Q: The target is a DUF2147 domain-containing protein from Pseudomonadota: MRFYCLALLAALPAAAHAAEPITGQWVTKEAKAIVTIAPCGGGLLCGKVTKALKPFTEGNGLDIRNPDPALRTRPIVGLTILSGFKDTGRDWRGRIYNPEEGRDYRSILRRLPDGSLEVKGCWGIFCQTQNWKAVR

The starting nanobody, numbered sequentially along its chain, is: EVQLVESGGGLVQPGRSLTLSCAASGFTVSEYIMGWYRQAPGKQRELVAAIIKSSTEYADSVKGRFTISRDNAKNSIYLQMNSLRPEDTALYYCARFDDFFSSLENRVWGQGTQVTVSS

Structure prediction before any mutation:
Amino acid sequence: MRFYCLALLAALPAAAHAAEPITGQWVTKEAKAIVTIAPCGGGLLCGKVTKALKPFTEGNGLDIRNPDPALRTRPIVGLTILSGFKDTGRDWRGRIYNPEEGRDYRSILRRLPDGSLEVKGCWGIFCQTQNWKAVR
Amino acid sequence: EVQLVESGGGLVQPGRSLTLSCAASGFTVSEYIMGWYRQAPGKQRELVAAIIKSSTEYADSVKGRFTISRDNAKNSIYLQMNSLRPEDTALYYCARFDDFFSSLENRVWGQGTQVTVSS
Repeated sequence: MRFYCLALLAALPAAAHAAEPITGQWVTKEAKAIVTIAPCGGGLLCGKVTKALKPFTEGNGLDIRNPDPALRTRPIVGLTILSGFKDTGRDWRGRIYNPEEGRDYRSILRRLPDGSLEVKGCWGIFCQTQNWKAVR
Repeated sequence: EVQLVESGGGLVQPGRSLTLSCAASGFTVSEYIMGWYRQAPGKQRELVAAIIKSSTEYADSVKGRFTISRDNAKNSIYLQMNSLRPEDTALYYCARFDDFFSSLENRVWGQGTQVTVSS
């Protein structure tokens, strides 16, 4: 009488990697502003300019370069500049709006080991990075 | 003093070609991102082509028609524009930049050269 113990190796689900959290308040490059990253529905993250640390030199603090004329009277403080960021497991991917240019770029956000936020903006294959510091 | 001087603009018929030049002084073009922007009347200034080291990238509206190049010996960049269309009519600017998504304040601009494509 032969008993085969078929050990069902339960395939452990591949560990779902969540990207490091990026919510919170961040000081932008050259300490121009504070951007607050928070949930904005659908599992997405968005970032708003919540404080100006230096004057916005053009447009008296308004979104005057926006391609939609109806939006040009919006204050930059309160404006969403990081939109639609989705967790990819390694990083967060969405778009970054530059109010001084009035256009957006594909963007990748990643929390670095030192606690700073790596902010990448891309045009096609060209990407550039900034580091934003956490507000304590 | 850092300067960029564009040349080679003009009036051309649709379907023709034009070469823009940009001579740089006060810095070495191979050490920066160099690019061409254009601004049509009533439109925003848009990035058309860029070069860093040996890599190039183009706006979708000009891919396959425009070619950016760099001559390090002349410290210059060029824009070869083929199969020109009326919608390519704009003031074309050469630019040097460190970063294209955060602020225009770090960019060096030329005065621009006008390209007019008219039948």

A: All structures and outcomes here come from computational prediction, not from measurement.

Q: What does Leu104Ile do in the binder's CDR3?

A: Leu104 only grazes target Glu100, and the replacement is predicted to be neutral. Ile104 lies against target Phe56 and forms a backbone hydrogen bond to target Lys32. Binder Phe100 loses its backbone bond to target Gln128, so gains and losses may cancel.

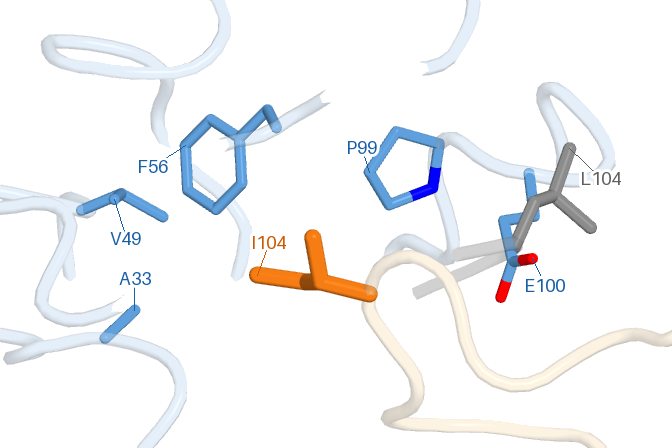
Leu104Ile near target Phe56 and Glu100, with the old binder overlaid on the new pose, the old side chain gray, the new one orange and target residues blue. Dashes in these pictures mark polar contacts in a single prediction; only those that persist from model to model count as bonds in the text.

Q: And Asp99Gln, in the same loop?

A: Asp99 hydrogen-bonds to target Gln130. The modelled interface holds level. Gln99 rests against target Gln128 and Gln130 and bonds to the Thr129 backbone, perhaps offsetting hydrogen bonds lost by binder Ser102 and Ser103.

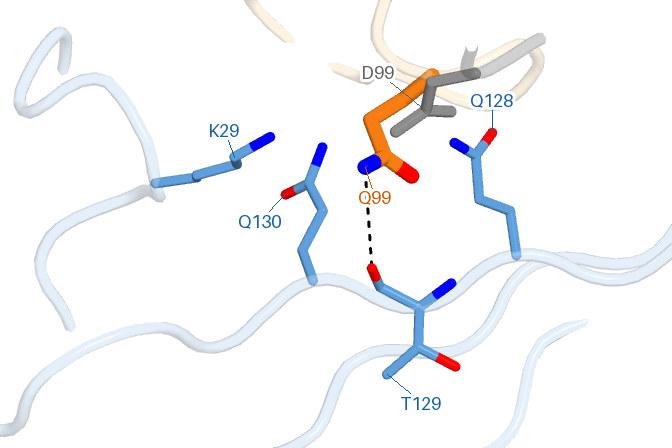
Asp99Gln with target Lys29, Gln128, Thr129 and Gln130.

Q: What about Ser55Thr in CDR2?

A: Ser55 sits against target Phe126. The replacement is expected neither to help nor to hurt. Threonine only brushes that ring, so its extra methyl group seems to add no useful packing.

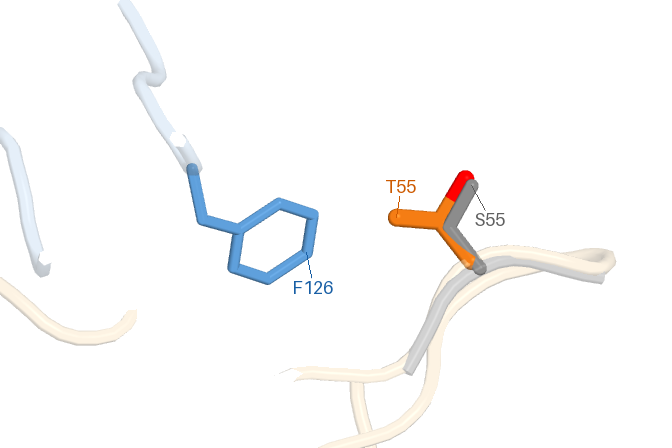
Ser55Thr beside target Phe126, with the old binder overlaid on the new pose.

Q: How does Phe101Arg fare in CDR3?

A: Phe101 lies across target strand residues Ile96, Tyr105, Val119, Lys120, Gly121, Gln128 and Gln130. Arginine is predicted to destabilize the complex severely, so the parent sequence stays. The variant cannot be placed reliably, leaving its contacts unknown. A plausible cause is the cost of burying a charge on this partly nonpolar patch, near target Lys120.

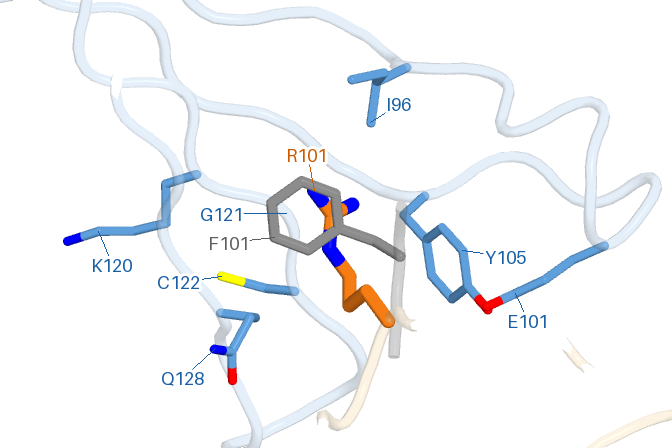
Phe101Arg with target Ile96, Tyr105, Lys120 and Gln128.

Q: What happens with Thr56Phe in CDR2?

A: Thr56 has marginal contact with target Phe126. Predicted binding is about the same. The new ring finds no consistent partner, probably because it sits at the rim of the interface.

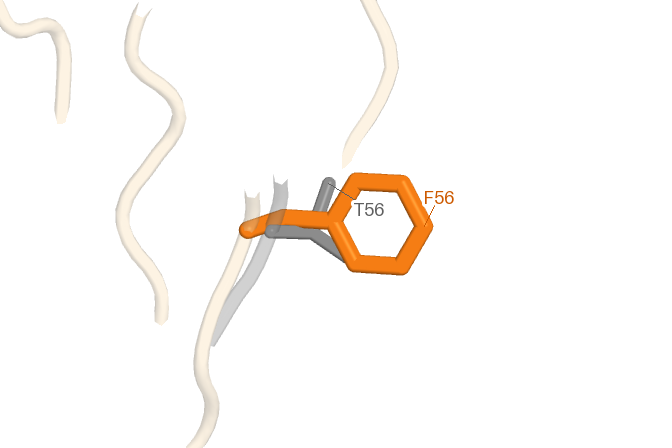
Thr56Phe, with the old binder overlaid on the new pose and no target residue close enough to draw.

Q: And Thr56Arg?

A: This replaces the same threonine at the edge of target Phe126, and the predicted effect is neutral. Arginine makes no lasting target contact, so its charge apparently goes unused.

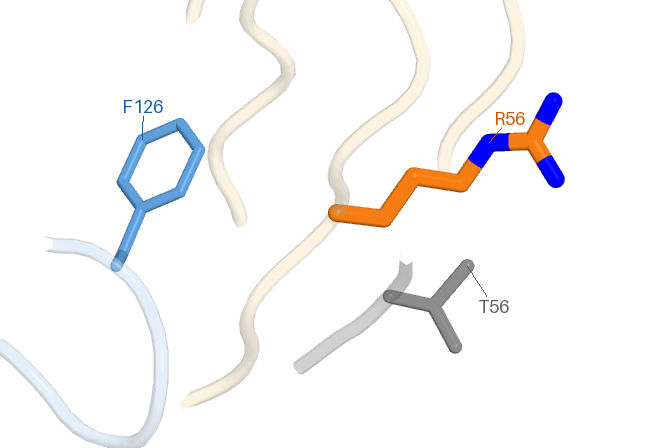
Thr56Arg with target Phe126.

Q: What does Ser55Gly do?

A: It removes the side chain from a residue touching target Phe126. The modelled interface neither improves nor deteriorates. Glycine keeps no regular contact with the target, which suggests that the serine contributes little.

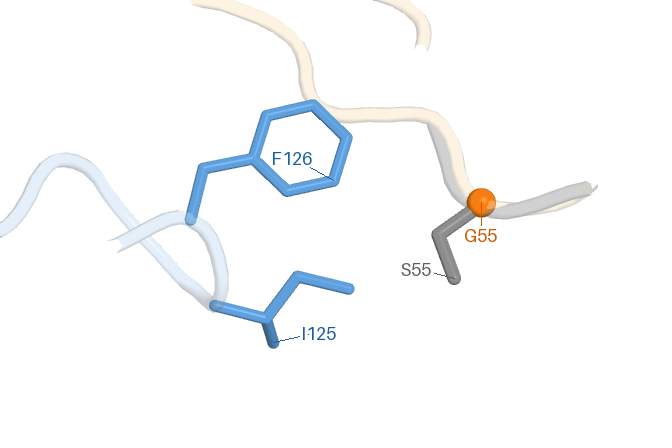
Ser55Gly with target Ile125 and Phe126.

Q: How about Thr56Asn?

A: The threonine skimming target Phe126 gives way to an amide, with no real change in predicted stability. Asn56 has no stable partner either. Binder Leu104 gains contact with target Ile81, without evident benefit.

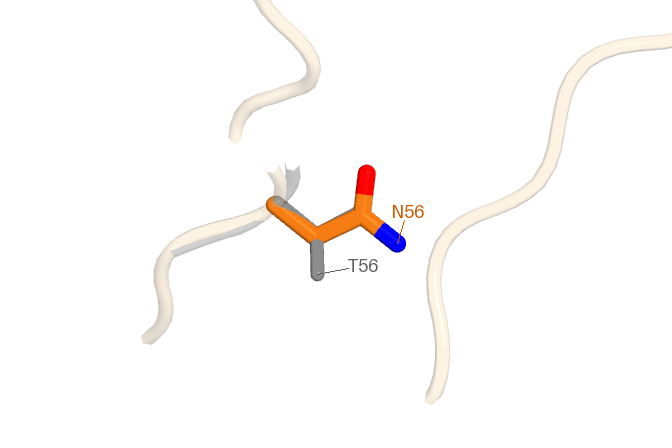
Thr56Asn, with the old binder overlaid on the new pose and no target residue within drawing range.

Q: What follows from Ala59Lys in CDR2?

A: Ala59 just reaches target Trp123. Lysine is expected to make little difference. Its contact with that ring remains faint, so the added length seems to go unused.

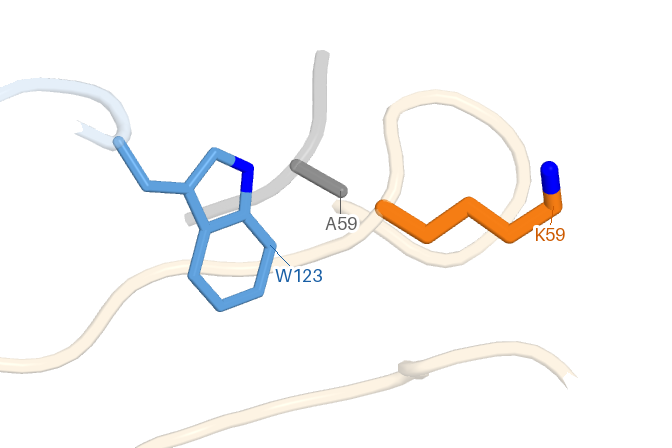
Ala59Lys beside target Trp123.

Q: And Asp98Glu in CDR3?

A: Asp98 makes a backbone hydrogen bond to target Gln128. Predicted binding stays level. Glu98 loses that bond and only grazes target Lys29 and Gln128, suggesting that the bond is dispensable.

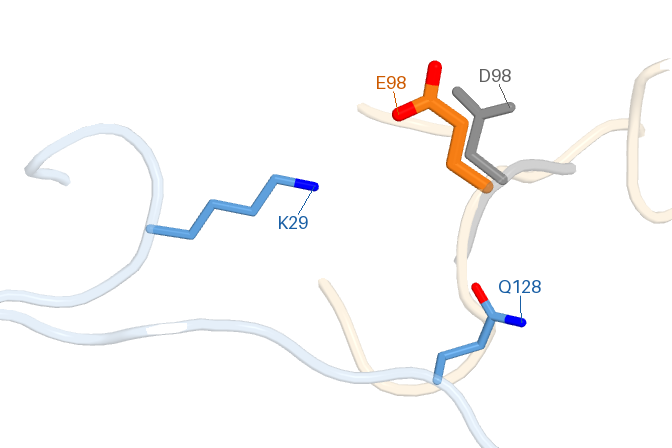
Asp98Glu with target Lys29 and Gln128.

Q: What does Phe101Met do?

A: The parent sequence is still the starting one, with Phe101 covering the target strands around Ile96, Tyr105 and Gly121. The modelled interface improves, and this variant becomes the parent sequence. Met101 nestles against target Ile96, Gly121, Gln128, Thr129 and Gln130, with a backbone hydrogen bond to Asn98. Binder framework residue Gln44 leaves target Pro67 and gains contacts with Ile64, Arg65 and Arg72, while binder Ser102 and Ser103 lose hydrogen bonds. Methionine may fit because it is more flexible than phenylalanine and, unlike arginine, nonpolar.

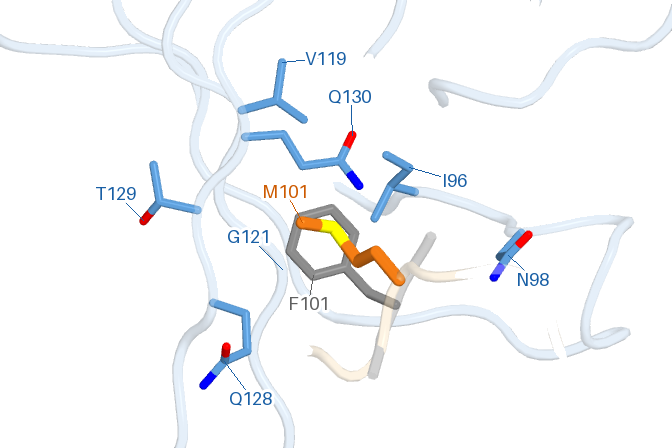
Phe101Met among target Ile96, Asn98, Gly121, Gln128 and Gln130.

Q: How does Ile52Val fare on this parent sequence?

A: Ile52, in CDR2, leans on target Phe126. The predicted effect is neutral. Valine keeps that contact, so isoleucine's extra carbon appears unnecessary.

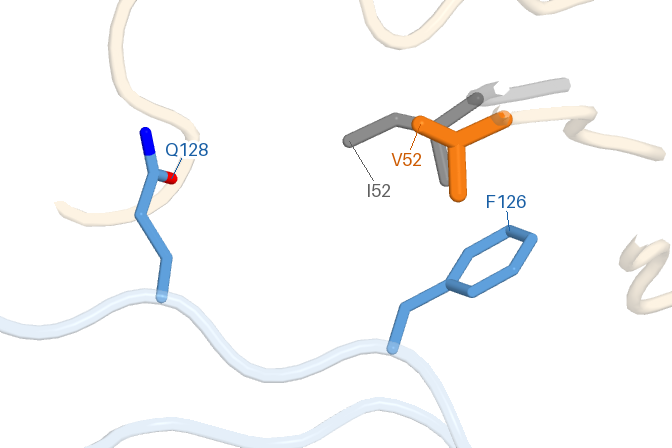
Ile52Val with target Phe126 and Gln128.

Q: And Ser55Ile?

A: Ser55 still rests on target Phe126. Isoleucine is predicted neither to improve nor to impair binding. It touches both Ile125 and Phe126 of the target, but binder Glu57 loses contact with that ring, so the packing may simply be redistributed.

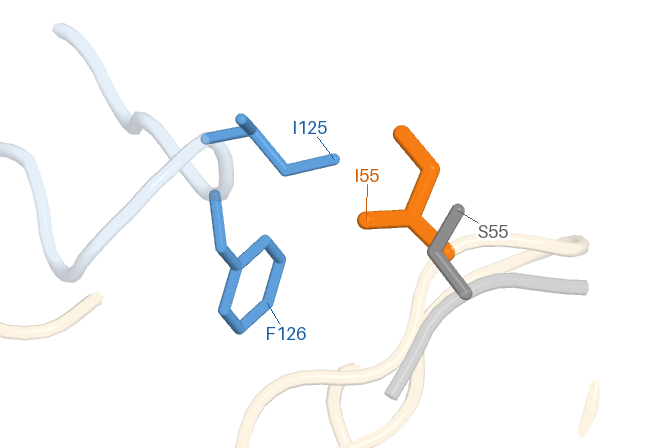
Ser55Ile beside target Ile125 and Phe126.

Q: What about Phe100Leu in CDR3?

A: Phe100 contacts target Tyr105, Trp123, Phe126 and Gln128, with a backbone hydrogen bond to Tyr105. The complex is predicted to be about as stable. Leucine keeps that bond and the packing against target Tyr105 and Phe126, and adds a backbone bond to Gln128, which may compensate for its smaller footprint.

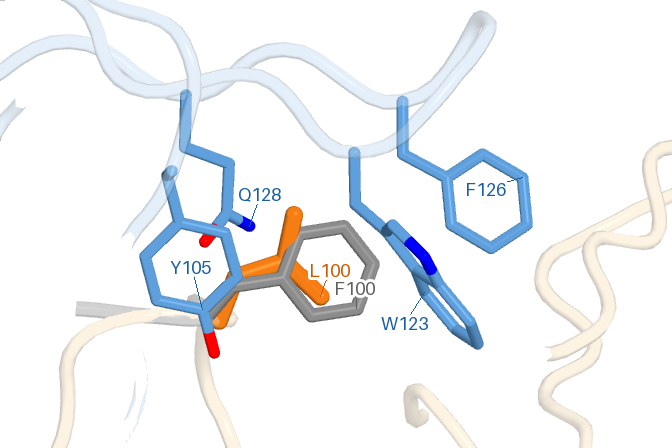
Phe100Leu among target Tyr105, Trp123, Phe126 and Gln128.

Q: What does Thr56Phe do with binder Met101 in place?

A: Thr56 again only skirts target Phe126, and the modelled interface is essentially unchanged. The phenylalanine makes equally slight contact, consistent with a peripheral position.

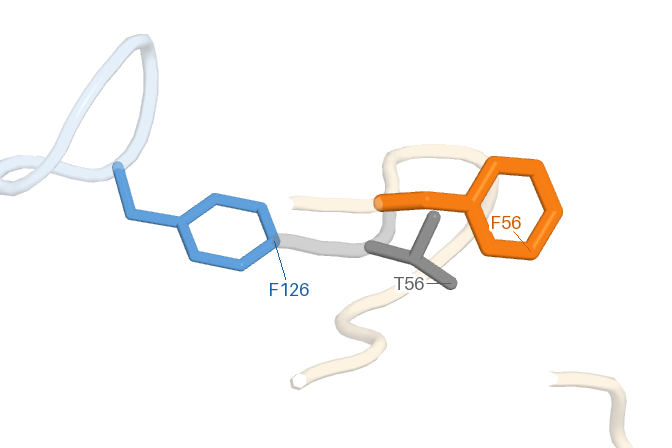
Thr56Phe near target Phe126.

Q: And Asp99Glu?

A: In this parent sequence, Asp99 forms a salt bridge with target Lys29 and touches Gln128. The replacement is predicted to improve binding greatly and is carried forward. Glu99 keeps the same partners. Binder Met101 gains contact with target Tyr105 and a backbone hydrogen bond to Gln130 while leaving Thr129, and binder Tyr37 loses its hydrogen bond to target Glu101. The longer acid may let the loop settle while holding the salt bridge, though the contacts alone do not explain so large a gain.

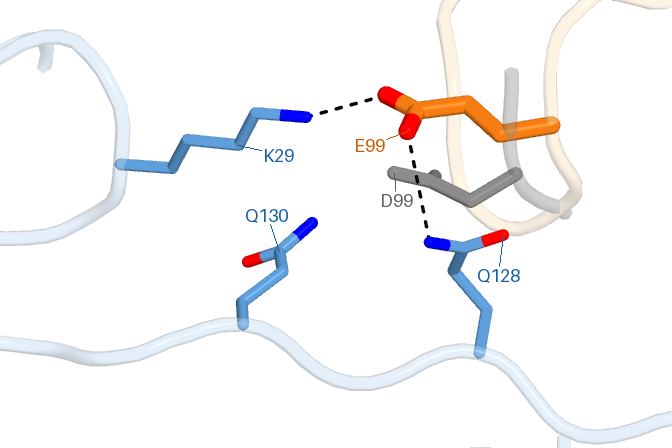
Asp99Glu with target Lys29, Gln128 and Gln130.

Q: Which design comes out best overall?

A: Asp99Glu+Phe101Met is predicted to stabilize the complex greatly relative to the start, with moderate confidence in its modelled interface. Its sequence is: EVQLVESGGGLVQPGRSLTLSCAASGFTVSEYIMGWYRQAPGKQRELVAAIIKSSTEYADSVKGRFTISRDNAKNSIYLQMNSLRPEDTALYYCARFDEFMSSLENRVWGQGTQVTVSS

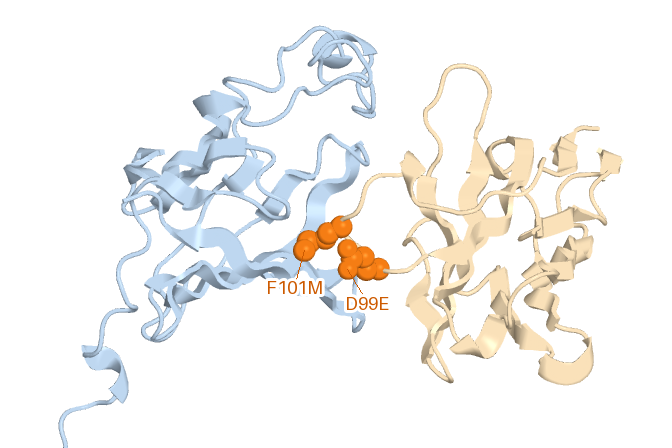
The whole final complex, with the target pale blue, the binder pale orange and the Asp99Glu+Phe101Met side chains as orange spheres.

Q: What does this target want from a binder?

A: The predictions favor a CDR3 that fits against the target's strands. At binder position 101 they prefer flexible, nonpolar methionine over phenylalanine, lying against target Tyr105, Gly121, Gln128 and Gln130. At binder position 99 they prefer glutamate over aspartate for pairing with target Lys29. That gain is seen only alongside Met101, and glutamine's neutral result only alongside Phe101, so the roles of charge and context are not separated.

The target's aromatic Trp123 and Phe126 are covered by binder Leu47, Ala50, Ile52, Glu57 and Phe100, a mostly nonpolar set that tolerates valine at 52 or leucine at 100. Binder Arg107 pairs with target Glu101, and binder Gln44 meets target Ile64, Arg65 and Arg72, though no variant tests either position.

The replacements at binder positions 55, 56, 59, 98 and 104 offer no predicted gain, even where they add contacts. The choice to avoid is arginine at binder position 101, and by inference other positive charges there.